Biochemist: How does a binder grip a surface where carboxylates, which are costly to strip of water, sit among aromatic and aliphatic side chains? That is the problem on this Helicobacter CDI immunity protein domain-containing protein.

The target: MWYDKEYNEDNKGNMRWEFEIWNFGYSDAFDYCKDIWLAFGYNIIVGEHIDYVETLVWFFSIDDLPCMWCFNDYPPYQYVTLCTRETEENLKRLEEYVKVIVDELNKCVKNNEIEPLM

The starting nanobody: EVQLVESGGGVVQPGGSLRLSCAASGFRFSYSLLYWYRQAAGIERELIASIFNDDKINYVKSVKGRFTISRDNSENTMYLQMNSLRAEDTGLYYCAKLGDASDGFVNIDDPDSYYWGQGTLVTVSS

The two are predicted to dock like this:
């Protein structure tokens, strides 16, 4: 699996950076990543979630960095974005967290601990 | 339904050994982060060890070097090997799994965010 860093428009026309995670998961992909981050010693707090027709959204923080995880059902992919000011430091932190889960999930697939999802 | 069932507790002398088991069902075992907690009389449950896989294992200081956590994904079972037991290791031992994000219960500091077993009693006495 891999991630793309994209500058996308949200539902209100505001632009934001999104980390799109491909070839990974269905609706439970965030639960895998939560457990990986916890195993690496990151502090995760999950807040509310919202179930839309074709999308699931979780608000969470990772080491006090407010974030949102979105699962898009059709086409199936994940993305994660900041729920706070897009400073260079905050984007770098989020990208590093995304690299950790992508790298660990690829290792789990290589070691036959999970099957590729999709 | 998530189920966790501990076994292997008992009475042992100081310096002795016990092996605890946690049989699990109702979730994808092989990629879940799993925990051992213990509770002595009159205090809060305390984390003692966690395992994600063979490369991601953590222990608290008081058990490191004496206890070994392991898992067998083919049997859906987690283990805790306890060696060099001390009187302060006496307590009720629980296996635990943090709840799924889709269930809205993910705060590692909130006991209500976990699925718990019923516990197995370990008594270390002379």
């Amino acid at each position: 699996m891999w991630y793309d860093k994209e500058y996308n428009e949200d539902n209100k026309g505001n632009m934001r950076w999104e980390f799109e995670i491909w070839n990974f998961g269905y609706s439970d992909a965030f639960d895998y990543c939560k457990d990986i981050w916890l195993a690496f010693g990151y502090n995760i707090i999950v807040g509310e979630h919202i179930d839309y027709v074709e999308t699931l959204v979780w608000f969470f923080s990772i080491d006090d960095l407010p974030c949102m995880w979105c699962f898009n059902d059709y086409p199936p992919y994940q993305y994660v974005t900041l729920c706070t000011r897009e400073t260079e430091e905050n984007l770098k932190r989020l990208e590093e967290y995304v690299k950790v889960i992508v790298d660990e999930l690829n290792k789990c697939v290589k070691n036959n601990e999970i099957e590729p999802l999709m | 339904e998530v189920q966790l069932v501990e076994s292997g507790g008992g009475v042992v002398q100081p310096g002795g050994s016990l092996r605890l088991s946690c049989a699990a069902s109702g979730f994808r075992f092989s990629y879940s982060l799993l925990y051992w907690y213990r509770q002595a009389a009159g205090i809060e449950r305390e984390l003692i060890a966690s395992i994600f896989n063979d490369d991601k294992i953590n222990y608290v200081k008081s058990v490191k070097g004496r206890f070994t956590i392991s898992r067998d994904n083919s049997e859906n079972t987690m283990y805790l090997q306890m060696n060099s037991l001390r009187a302060e290791d006496t307590g009720l031992y629980y296996c635990a799994k943090l709840g799924d994000a889709s269930d809205g219960f993910v705060n590692i500091d909130d006991p209500d965010s976990y699925y718990w077993g019923q516990g197995t009693l370990v008594t270390v006495s002379s």

Structural biologist: The structures and binding effects are all computed, so experiments might disagree with them. Numbering runs sequentially along each chain, without an antibody scheme, and substitutions are always in the nanobody.

Biochemist: In CDR1, Y31 lies against target Y32 and I114, while L33 touches target D35, L38 and A39, with a backbone hydrogen bond to D35. How's binding affected by Y31F/L33I?

Structural biologist: Very negatively, the predictions say, so the start remains the working design. No reliable complex emerges to show whether the lost hydroxyl or isoleucine's branching is responsible.

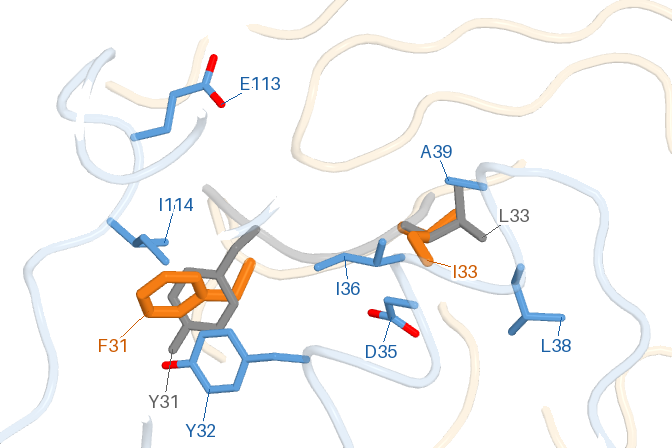
Y31F/L33I overlaid on the earlier pose near target Y32, D35 and L38, with old side chains gray, new ones orange and target residues blue. These views use one predicted model apiece and draw its polar contacts as dashes; the text goes by what most predictions agree on, which may be fewer bonds.

Biochemist: Is binding diminished in the Y31R variant, which replaces that same tyrosine?

Structural biologist: No, it is predicted to be enhanced, and this becomes the working design. R31 still touches target Y32 and adds a salt bridge to target D28. That pairing probably outweighs nanobody R28 losing target Y32 and nanobody A101 losing a hydrogen bond to target W58.

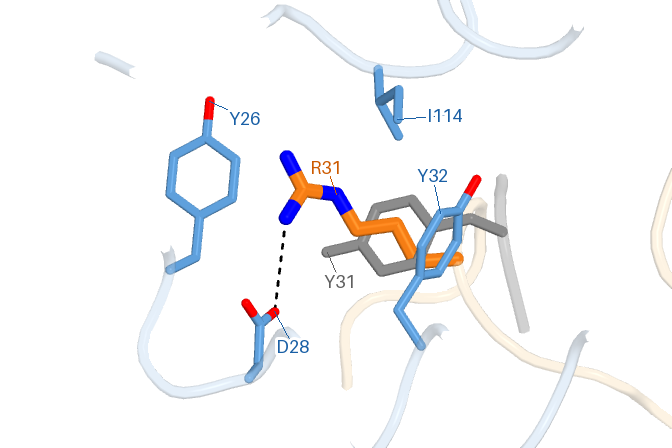
Y31R beside target Y26, D28, Y32 and I114.

Biochemist: In CDR3, V106 rests on target V46, their backbones hydrogen-bonded. Tell me what changing it along with those CDR1 positions, in R31L/L33M/V106F, does to affinity.

Structural biologist: It lowers predicted affinity. L31 touches target Y32, C108 and I114, M33 keeps leucine's contacts, and F106 adds target K34 and L38. The lost salt bridge may cost more than this packing repays, though no substitution is isolated.

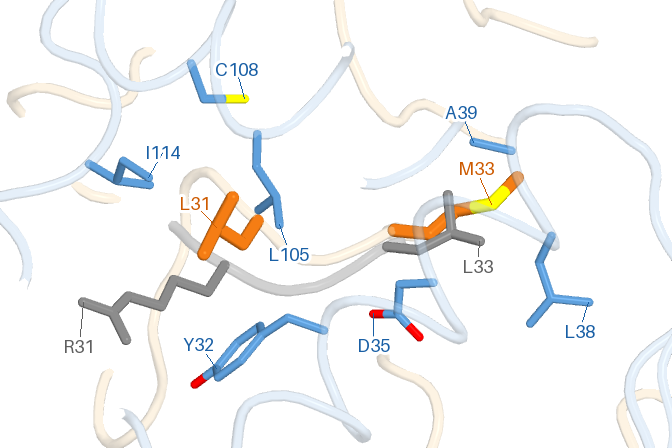
R31L and L33M among target Y32, D35, L38 and I114.

Biochemist: Next to the salt-bridging R31, S32 grazes target D35, and in CDR2, N53 hydrogen-bonds to target E104 and E113. Would R31K/S32H/N53H hurt the nanobody's grip?

Structural biologist: Yes, weaker binding is expected. K31 touches target Y32 without the salt bridge, while H53 hydrogen-bonds to that tyrosine and merely rests against target E113. Losing the bonds to the carboxylates is a plausible cause.

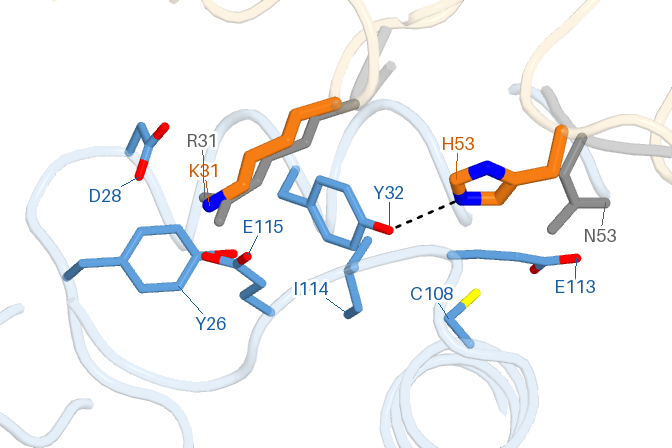
R31K and N53H near target D28, Y32 and E113.

Biochemist: D100 in CDR3 touches target D31, acid against acid. We are deciding what to keep, so should N53H/D100G bind worse than the working design?

Structural biologist: Yes, far worse by prediction. The variant cannot be placed with confidence, so contacts offer no explanation.

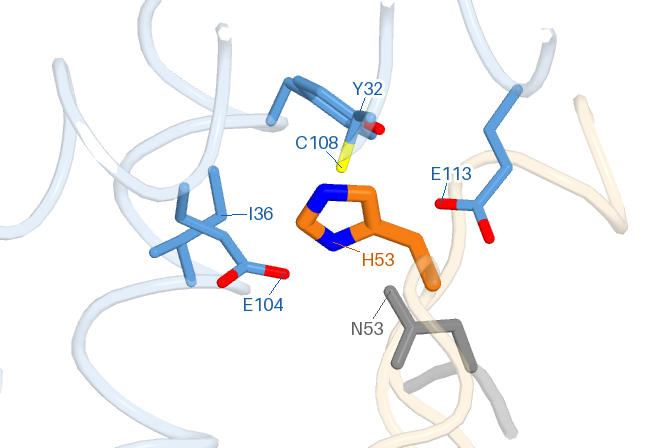
N53H overlaid on the earlier pose near target Y32, E104 and E113.

Biochemist: F52 in CDR2 covers target Y32, D35, I36 and A39. How's binding affected by F52R?

Structural biologist: Predicted binding falls sharply, with no dependable bound arrangement. Presumably this largely nonpolar helix face suits a phenyl ring better than a charge that needs water.

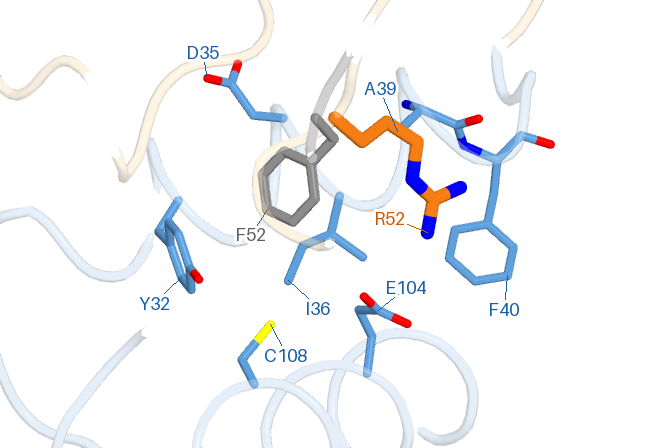
F52R overlaid on the earlier pose against target Y32, D35, I36 and A39.

Biochemist: S32 only skims target D35, and D109 in CDR3 has no lasting partner. Is binding diminished in S32R/D109G?

Structural biologist: No, computed binding is enhanced, and both substitutions carry forward. R32 just brushes target D31 and D35, and G109 makes no steady contact. The contacts explain little, but a more positive nanobody may suit this acidic surface.

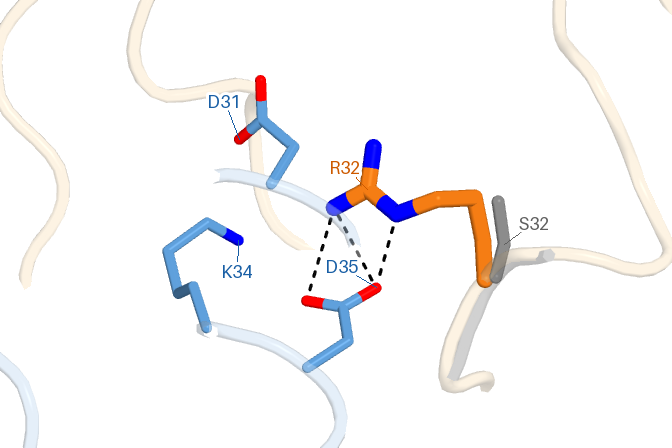
S32R near target D31, K34 and D35.

Biochemist: K56 in CDR2 leans on target A39 and F40, and I108 in CDR3 on target L38. Tell me what K56V/I108E does to affinity.

Structural biologist: It raises modelled affinity, so both join the working design. Each new residue keeps the same partners. Valine may fit that nonpolar patch better than lysine, but the credit cannot be divided.

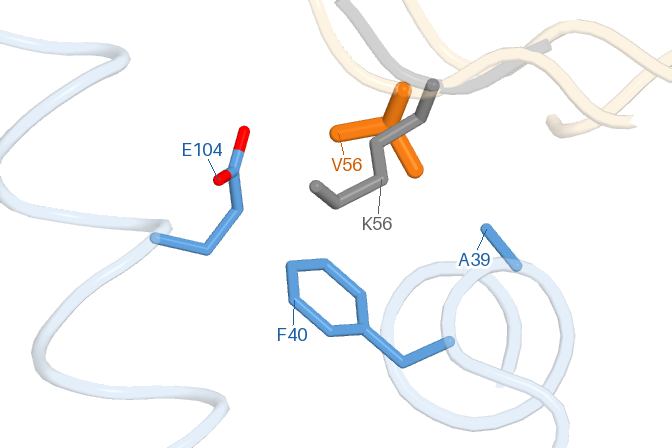
K56V beside target A39, F40 and E104.

Biochemist: A101 in CDR3 nestles against target F30 and W58, its backbone bonded to target D31. Would A101V hurt the grip?

Structural biologist: Yes, it is predicted to weaken binding. V101 adds packing against target D31, K34 and V46 and a backbone hydrogen bond to target W58. However, nanobody R31 loses its salt bridge and N53 its bond to target E104, so the added bulk may shift the other loops.

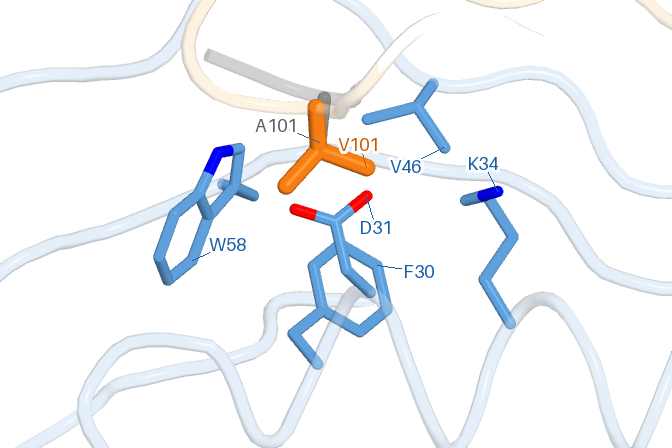
A101V among target F30, D31, V46 and W58.

Biochemist: In the working design, R32 now forms a salt bridge with target D28, and V56 meets target A39 and F40. Should R32S/V56I bind worse?

Structural biologist: Yes, it is expected to. I56 also reaches target E104, but S32 scarcely meets target D35. The missing salt bridge is a likely cause, though isoleucine could contribute.

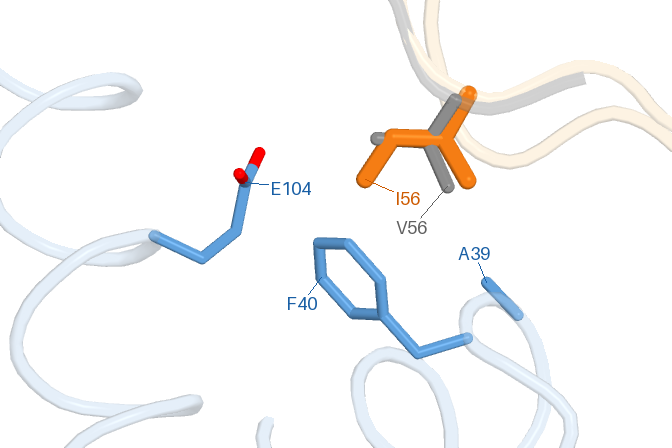
V56I beside target A39, F40 and E104.

Biochemist: Nanobody D100 still presses against target D31. How's binding affected by D100S alone?

Structural biologist: Very negatively, in the predictions. S100 hardly reaches target D31, which gains a salt bridge from nanobody R32. That looks favorable, so the contacts don't explain the drop. Perhaps aspartate supports the shape of CDR3.

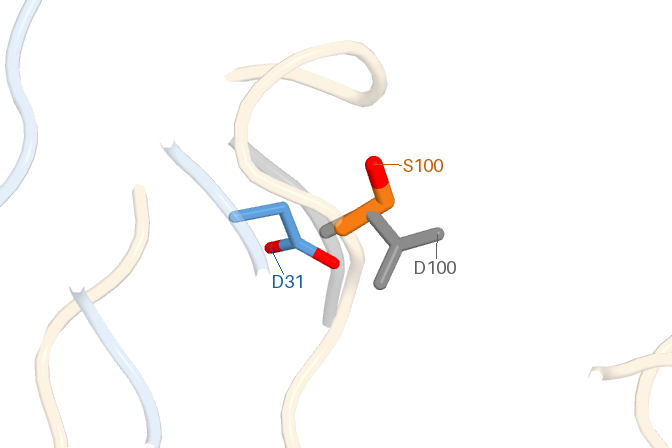
D100S next to target D31.

Biochemist: N53 hydrogen-bonds to target E104, and G104 in CDR3 skims target V46 and G47. Is binding diminished in N53G/G104T?

Structural biologist: Yes, modelled binding is diminished. G53 loses that bond, T104 finds no steady partner, and nanobody R28 and R31 lose salt bridges to target D28. Nanobody D54 and D55 also approach target E113 and E104, so poorer charge matching may be responsible.

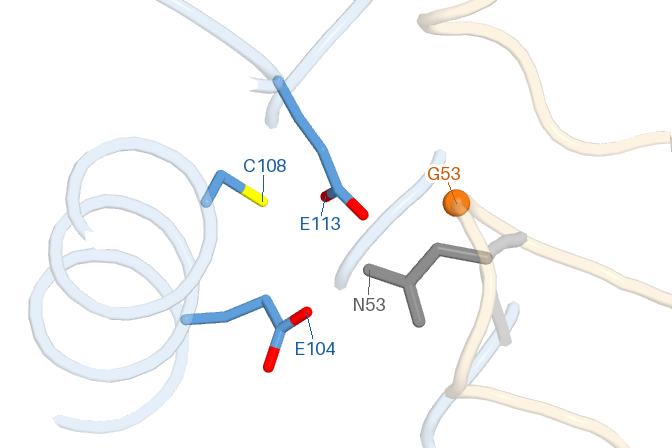
N53G near target E104, C108 and E113.

Biochemist: Y35 in CDR1 grazes target L38, and D55 in CDR2 grazes target N111. Tell me what replacing them and that same asparagine, in Y35R/N53D/D55I, does to affinity.

Structural biologist: It greatly lowers predicted affinity. R35 settles against target L38, and I55 brushes target K107 and N111. D53 puts a negative charge beside target E104 where a hydrogen bond was, making repulsion a reasonable but unproven suspect.

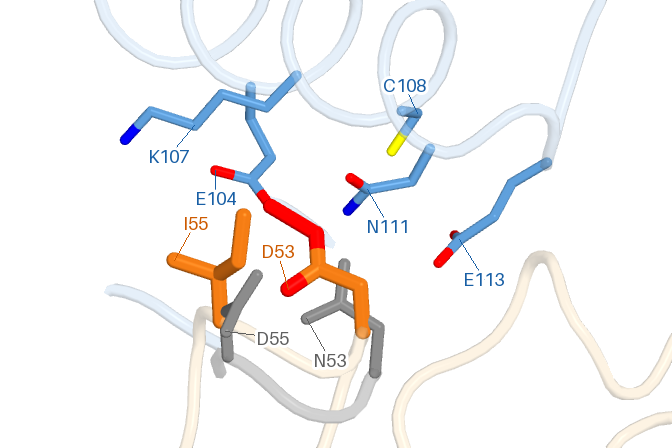
N53D and D55I near target E104, K107 and N111.

Biochemist: V56 sits on target A39 and F40, A101 on target F30 and W58, and V106 on target V46. Would V56Y/A101Q/V106Y hurt the grip?

Structural biologist: Yes, severely by prediction, and no trustworthy complex results. Three larger side chains may overcrowd the interface, but there are no contacts to confirm it.

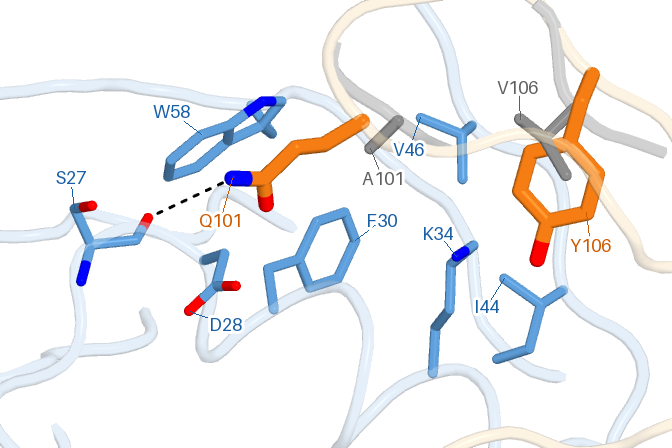
A101Q and V106Y overlaid on the earlier pose near target F30, V46 and W58.

Biochemist: D55 lightly touches target N111, G99 in CDR3 skims target D31 and K34, and A101 meets target F30 and W58. Should D55T/G99I/A101V bind worse than the working design?

Structural biologist: No, it is predicted to bind better, and all three are kept. T55 has no steady contact and I99 stays marginal, while V101 adds packing against target D31 and V46 and a backbone bond to target W58. Since A101V alone fares worse, its companions apparently matter, perhaps by removing an acid near target E104 or reshaping CDR3.

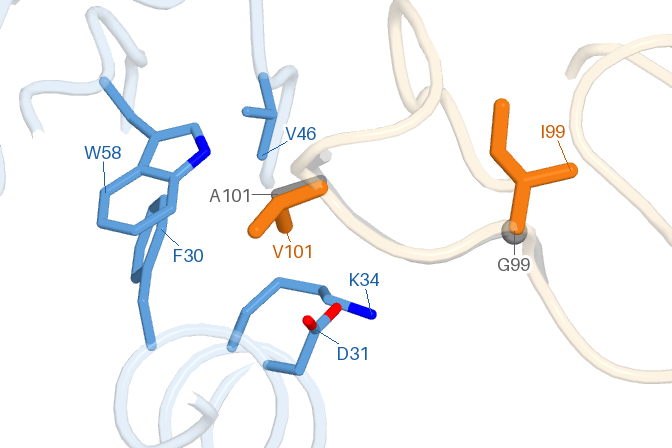
G99I and A101V among target F30, D31, K34, V46 and W58.

Biochemist: Which design comes out best overall?

Structural biologist: That one, carrying Y31R/S32R/D55T/K56V/G99I/A101V/I108E/D109G. It has a confidently modelled interface and is predicted to bind far better than the start.

Its sequence: EVQLVESGGGVVQPGGSLRLSCAASGFRFSRRLLYWYRQAAGIERELIASIFNDTVINYVKSVKGRFTISRDNSENTMYLQMNSLRAEDTGLYYCAKLIDVSDGFVNEGDPDSYYWGQGTLVTVSS

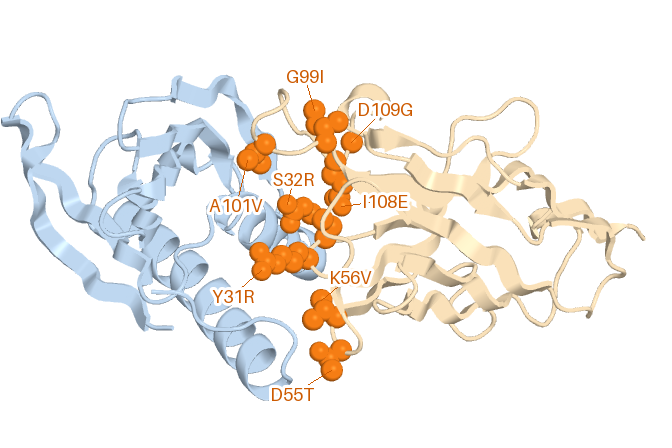
The final complex, with the target pale blue, the nanobody pale orange and side chains that differ from the start as orange spheres.

Biochemist: So what does this target want from a binder?

Structural biologist: The predictions favor arginines at nanobody positions 31 and 32 to pair with target D28, and a neutral asparagine at 53 to donate hydrogen bonds to target E104 and E113. They favor nonpolar L33, F52 and V56 along the target helix from Y32 to F40. In CDR3, they favor V106 pairing backbones with target V46, and a small residue at 101 against target F30 and W58, with valine succeeding only alongside T55 and I99.

They argue against arginine at 52 and, less certainly, against an acid at 53 or enlarging 56, 101 and 106 together. They also favor keeping nanobody D100, however awkward its charge looks beside target D31.